Mutating a nanobody against a DUF2007 domain-containing protein

The target is a DUF2007 domain-containing protein from unclassified Actinomycetota.

Target sequence: MATKLVQVPVGEDRFQAQILAEACRAAGIHVELITGDDSGVDPVLGIIQGHRLLVRADDVERVRAILRRGGRSSS

Starting nanobody, numbered sequentially rather than by an antibody scheme: QVQLQESGGGLVQAGGSLRLSCAASGTTFSLYSFGWYRQAPGKEREFVAAINSGGITKYADSVKGRFTISRDNAKNTVYLQMNSLKPEDTAVYYCAVDGGRDEGGDLEQYWGQGTQVTVSS

All structures and binding changes here are computed predictions, and none has been checked by measurement.

Trial 1. In the starting binder, S33 in CDR1 rests against target V44 and hydrogen-bonds to its backbone, while Y110 in CDR3 lies against target A2 and K4. Would S33T+Y110L tighten or loosen the predicted grip? Result: Loosen it greatly, so the starting sequence remains the working design. No reliable bound arrangement emerges. Losing the aromatic ring beside the target's N-terminus may matter, but the mutations are not tested separately.

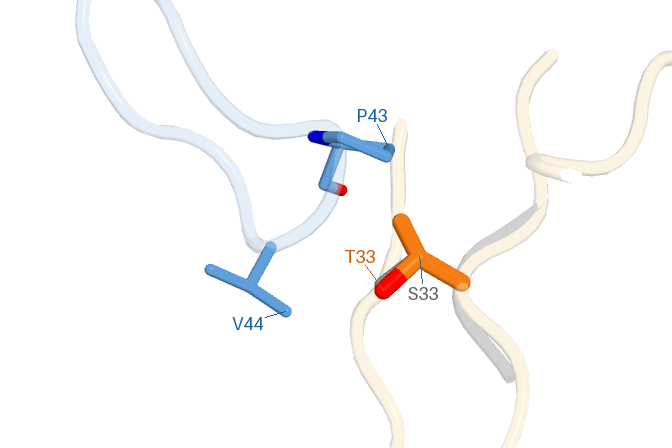
Binder S33T, overlaid on the earlier design's pose near target P43 and V44, with the old side chain gray, the new one orange and target residues blue. Only one of the repeated predictions is pictured each time, with dashes for its possible hydrogen bonds; the text follows the consensus of the predictions, so the two can differ.

Trial 2. In CDR3, binder G104 grazes target R64, while binder Q109 pairs backbones with target L5 and both contacts and hydrogen-bonds to target Q7. Is G104Y+Q109V predicted to hold the target more firmly than the working design does? Result: No, less firmly, and the pair is dropped. The variant cannot be placed with confidence. One plausible cause is that valine cannot reproduce glutamine's side-chain hydrogen bond.

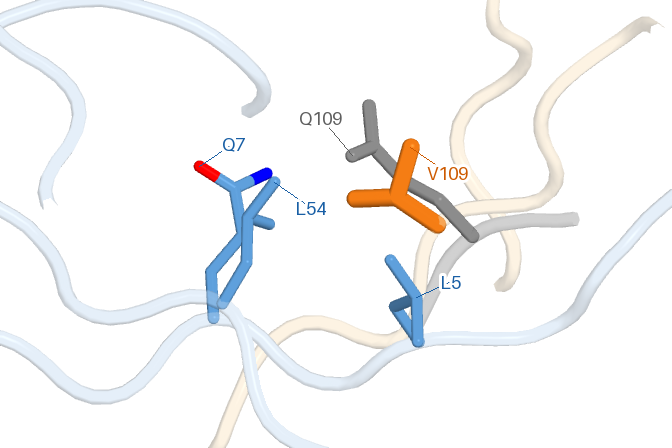
Binder Q109V with target L5, Q7 and L54.

Trial 3. Binder S33 contacts target V44, binder Y59 in CDR2 has no lasting contact, and binder D106 in CDR3 forms a salt bridge with target R64. Does S33G+Y59W+D106R favour or disfavour predicted binding? Result: It strongly disfavours binding and is discarded. There is no dependable complex to inspect, but arginine at 106 probably turns an attraction to target R64 into repulsion. The other mutations may contribute.

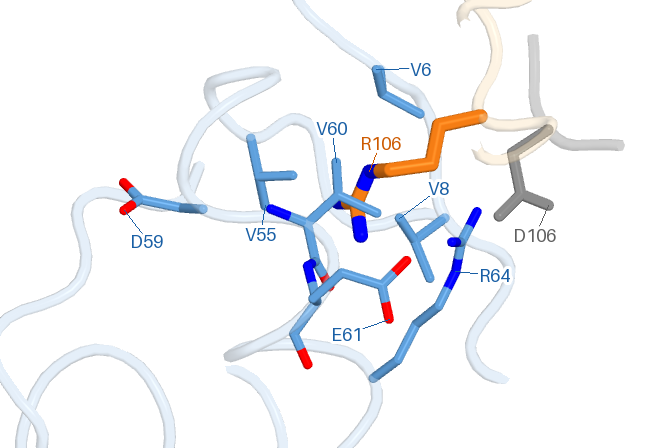
Binder D106R, overlaid on the earlier design's pose, with target residues including V6, V8 and R64.

Trial 4. Binder L31 in CDR1 has no steady partner. In CDR3, D102 and D106 form salt bridges with target R64, which binder G104 only brushes. Would L31S+D102N+G104Y+D106E tighten or loosen the modelled grip? Result: Tighten it, and this becomes the working design. Binder E106 keeps the salt bridge and packs against target V6 and R64, while binder Y104 also leans on that arginine. Binder N102 makes only glancing contacts, S31 makes no steady ones, and N52 loses its packing with target V44. The longer acid and new ring plausibly outweigh the lost salt bridge, though no mutation can be credited alone.

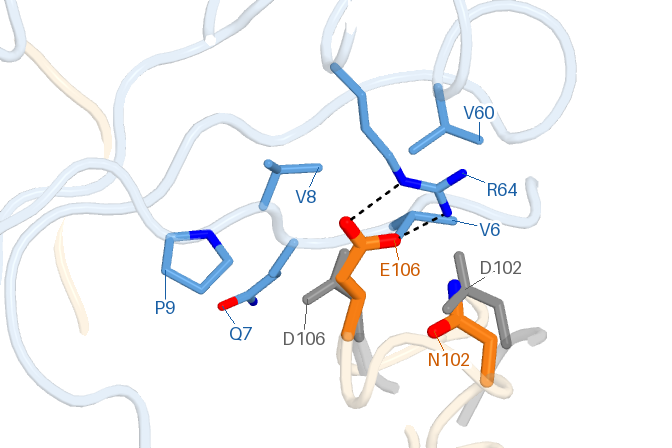
Binder D106E+D102N with target residues including V6, V8 and R64.

Trial 5. Binder Y32 and F34 in CDR1 and R101 in CDR3 all lack steady target contacts. Is Y32N+F34Y+R101Y expected to leave the target more firmly bound? Result: Yes, more firmly, and all three mutations are carried forward. Binder Y101 hydrogen-bonds to target D42, and binder E106 gains packing against target V8. Either could explain the gain, although the CDR1 residues, still without partners, might help by shaping the loops.

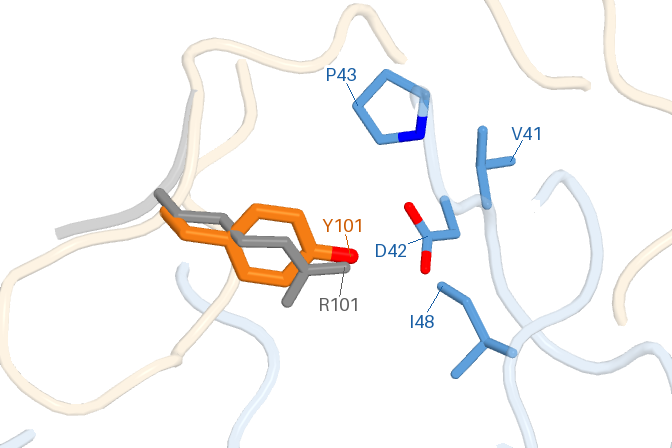
Binder R101Y with target V41, D42, P43 and I48.

Trial 6. Binder G35 in CDR1 has no stable contact, N52 in CDR2 skims target P43, and binder Y104 lies against target R64. Does G35I+N52D+Y104F favour or disfavour computed binding? Result: It does neither, so the working design stands. Binder I35 and D52 have no steady partners, and F104 still rests on target R64. This suggests that the ring at 104 matters more than its hydroxyl.

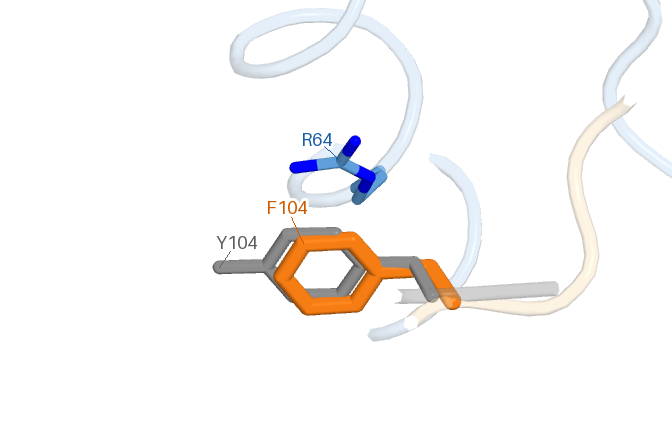
Binder Y104F with target R64.

Trial 7. In the binder's CDR2, K58 currently has no steady contact and Y59 just reaches target D38. Binder Y104 sits against target R64. Would K58T+Y59F+Y104D tighten or loosen the predicted hold? Result: Loosen it, and the set is dropped. Binder D104 packs with target R64 and adds a salt bridge, but binder E106 stops packing against that arginine. Neither new CDR2 residue engages the target. A second acid may compete with E106 where a ring complements it.

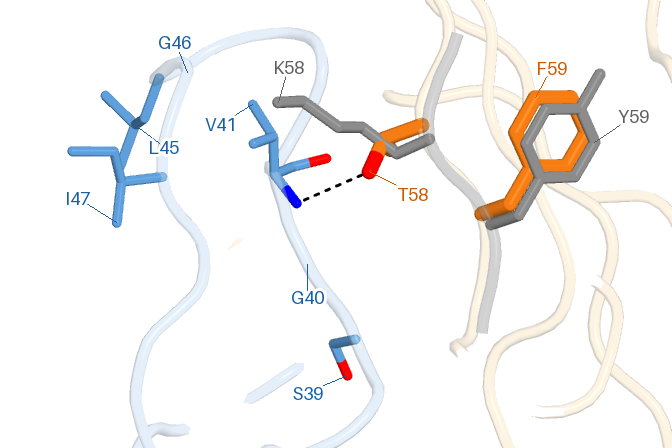
Binder K58T+Y59F with target residues including S39, V41, L45 and I47.

Trial 8. Binder D98 in CDR3 lightly touches target D42, and binder Y104 rests on target R64. Is D98Y+Y104R predicted to bind more firmly than the working design? Result: No, far less firmly, and neither mutation is kept. Binder Y98 gains packing with target P43. Binder R104 still contacts target R64 but brings two positive charges together, and binder E106 loses its packing there. Repulsion is a likely contributor.

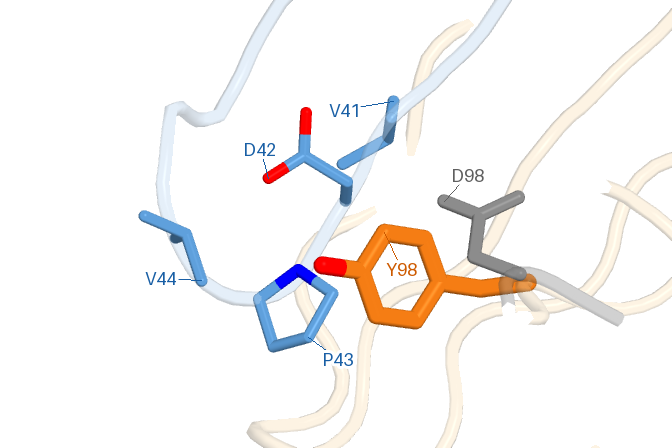
Binder D98Y with target V41, D42, P43 and V44.

Trial 9. Binder Y101 hydrogen-bonds to target D42, and binder Y104 leans on target R64. Also in CDR3, L107 lies against target Q7 and pairs backbones with it. Does Y101R+Y104F+L107F favour or disfavour modelled binding? Result: It strongly disfavours binding and is set aside. Binder R101 has no steady partner, and F104 scarcely reaches target R64. Binder F107 keeps the backbone bond but packs with target L45 and I47, while binder Q109 loses its packing with target Q7. Binder F47 and A50 now meet target P43, and binder D98 meets target L45. These gains apparently cannot repay the disruption of CDR3's earlier contacts.

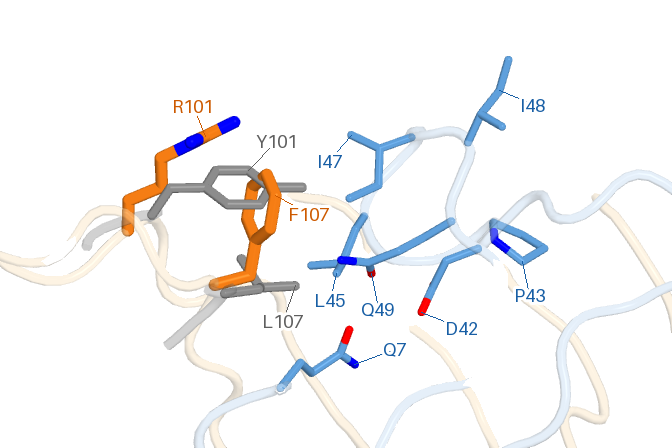
Binder L107F+Y101R with target residues including Q7, D42, L45 and I47.

Trial 10. Binder E106 nestles against target V6, V8 and R64, forming a salt bridge with the last, and binder L107 holds target Q7. Would E106V+L107F tighten or loosen the computed grip? Result: Loosen it sharply, leaving the working design unchanged. No trustworthy binding geometry is found. Valine lacks glutamate's charge and reach, and phenylalanine may fit poorly at 107, so either could be responsible.

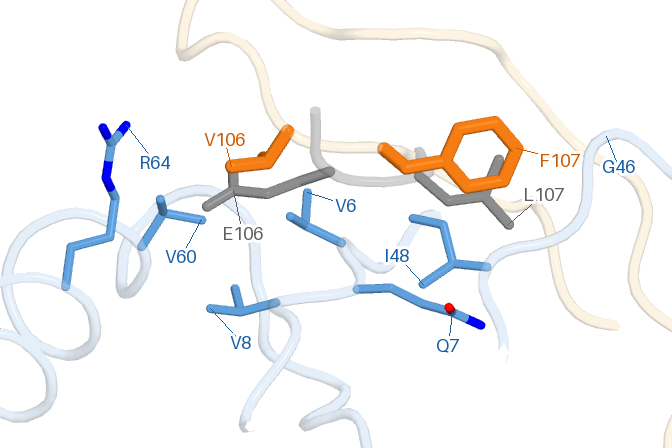
Binder E106V+L107F with target residues including V6, Q7, V8 and R64.

Trial 11. Binder S33 now only brushes target P43, and binder G99 in CDR3 has no regular contact. Is S33K+G99L expected to hold the target more firmly? Result: Yes, more firmly, and the pair joins the working design. Binder K33 has no steady partner, and L99 only grazes target K4. Binder Y110 adds packing with target T3, while framework Q113 loses its hydrogen bond to the backbone of target M1. These small shifts do not clearly explain the gain.

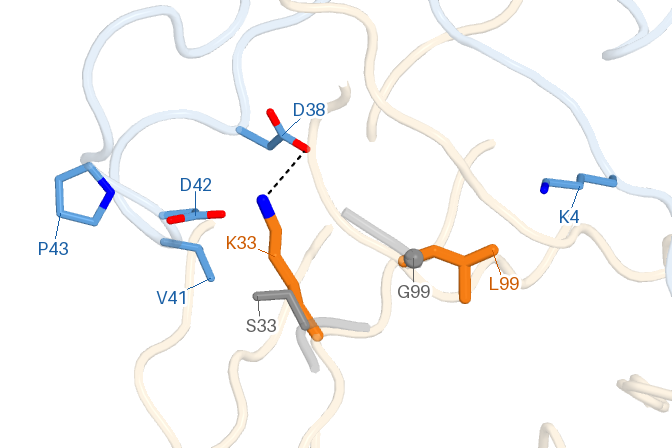
Binder S33K+G99L with target residues including K4, D42 and P43.

Trial 12. Binder K33 lacks a partner, Y101 now rests on target I48, and binder Y104 contacts target R64. Does K33S+Y101R+Y104G, which restores three starting residues, favour or disfavour predicted binding? Result: It disfavours binding and is not adopted. Binder R101 and G104 merely skim target G46 and R64, respectively. Binder R45 loses its packing with target L54, and binder D61 comes near the like-charged target D37. Losing both aromatic contacts is a reasonable explanation, though it is not isolated.

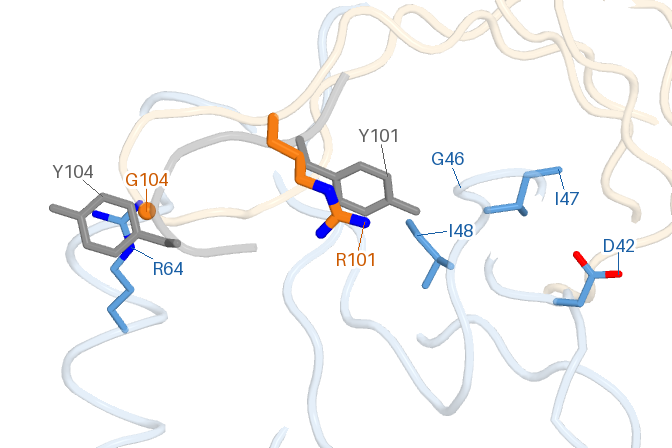
Binder Y101R+Y104G with target residues including G46, I48 and R64.

Trial 13. Binder K33 and N52 have no lasting contacts, and G105 in CDR3 just touches target P9. Would K33D+N52Q+G105A tighten or loosen the modelled hold? Result: Neither, likely, and the working design stays. Binder Q52 settles against target L45, while binder A105 keeps the faint contact and D33 remains unpartnered. Charge at 33 seems to matter little, unless the mutations offset one another.

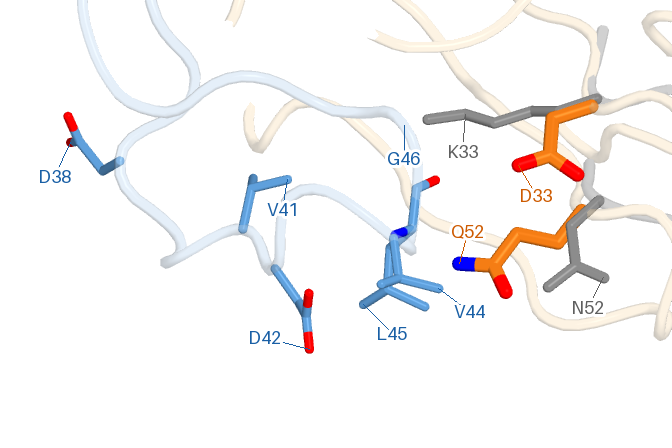
Binder K33D+N52Q with target residues including D42, V44 and L45.

Trial 14. Binder A50 in CDR2 has no steady contact, and E106 engages target V6, V8 and R64. Binder L107 meets target Q7 and I48, and binder Q109 bonds to target L5 and Q7. Is A50M+E106A+L107T+Q109N predicted to bind more firmly? Result: No, far less firmly, and it is discarded. The binder's placement becomes uncertain. Removing the acid, making 107 polar and shortening the amide at 109 probably undermine CDR3's pairing with the target strand.

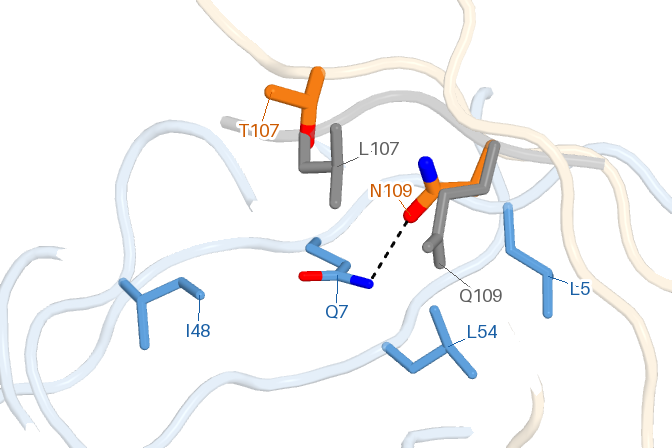
Binder Q109N+L107T with target L5, Q7, I48 and L54.

Trial 15. Binder A50 is unpartnered, L107 contacts target Q7 and I48, and binder Y110 lies across target A2, T3 and K4. Does A50V+L107I+Y110R favour or disfavour computed binding? Result: It heavily disfavours binding and is dropped. No convincing complex is obtained. Isoleucine's branching near the backbone may spoil the fit at 107, and arginine at 110 would replace a ring with positive charge near target K4.

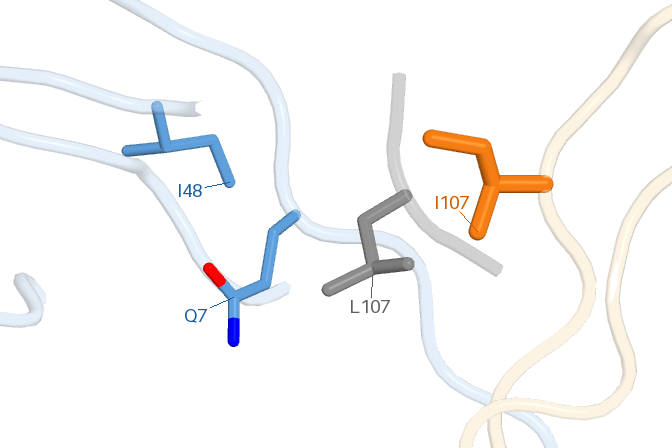
Binder L107I, overlaid on the earlier design's pose, with target Q7 and I48.

Trial 16. Neither K33 nor N52 of the binder touches the target consistently. Would K33R+N52D tighten or loosen the predicted grip? Result: Probably neither, and the pair is not kept. Binder R33 forms a salt bridge with target D42, while binder D52 finds no partner. The bridge may only just repay the cost of drawing its charges away from water.

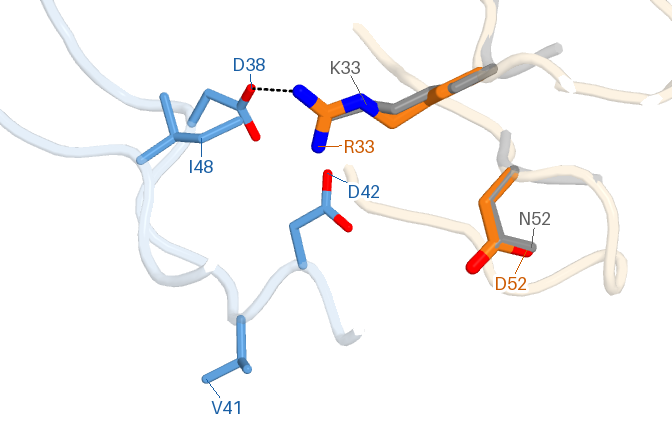
Binder K33R+N52D with target D38, V41, D42 and I48.

The best design overall comes from trial 11 and includes the mutations kept in trials 4 and 5, giving L31S+Y32N+S33K+F34Y+G99L+R101Y+D102N+G104Y+D106E. It is predicted to bind far better than the start, with moderate confidence in its modelled interface.

Final sequence: QVQLQESGGGLVQAGGSLRLSCAASGTTFSSNKYGWYRQAPGKEREFVAAINSGGITKYADSVKGRFTISRDNAKNTVYLQMNSLKPEDTAVYYCAVDLGYNEYGELEQYWGQGTQVTVSS

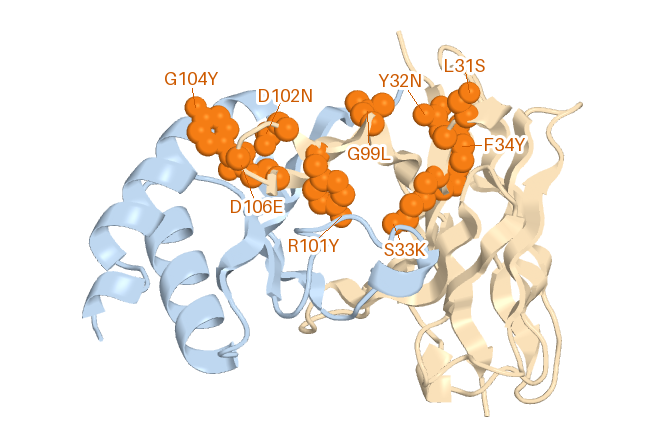
The whole final complex, with the target pale blue, the binder pale orange and side chains that differ from the start as orange spheres.

The predictions favour a binder that pairs with the target's N-terminal strand, with binder L107, Q109 and W111 making backbone bonds to target Q7, L5 and T3. They favour keeping leucine at 107, glutamine at 109 and tyrosine at 110. Every variant altering these fares worse, though always alongside other mutations. The unmutated framework also carries much of the interface: binder Y37, Q39 and E44 hydrogen-bond to target Q7, E32 and Q18, while binder R45 and F47 pair with the target backbone around L33 and T35.

Around target R64, the preferred combination is a long acid at binder 106, which also reaches target V6 and V8, and an aromatic ring at binder 104. Tyrosine at binder 101, resting on target I48, also accompanies better predicted binding, while binder positions 33 and 52 accept several polar or charged residues. The predictions argue against either charge at 104, losing the acid at 106, and gaining contacts with target P43, L45 and I47 at the expense of the packing around target Q7.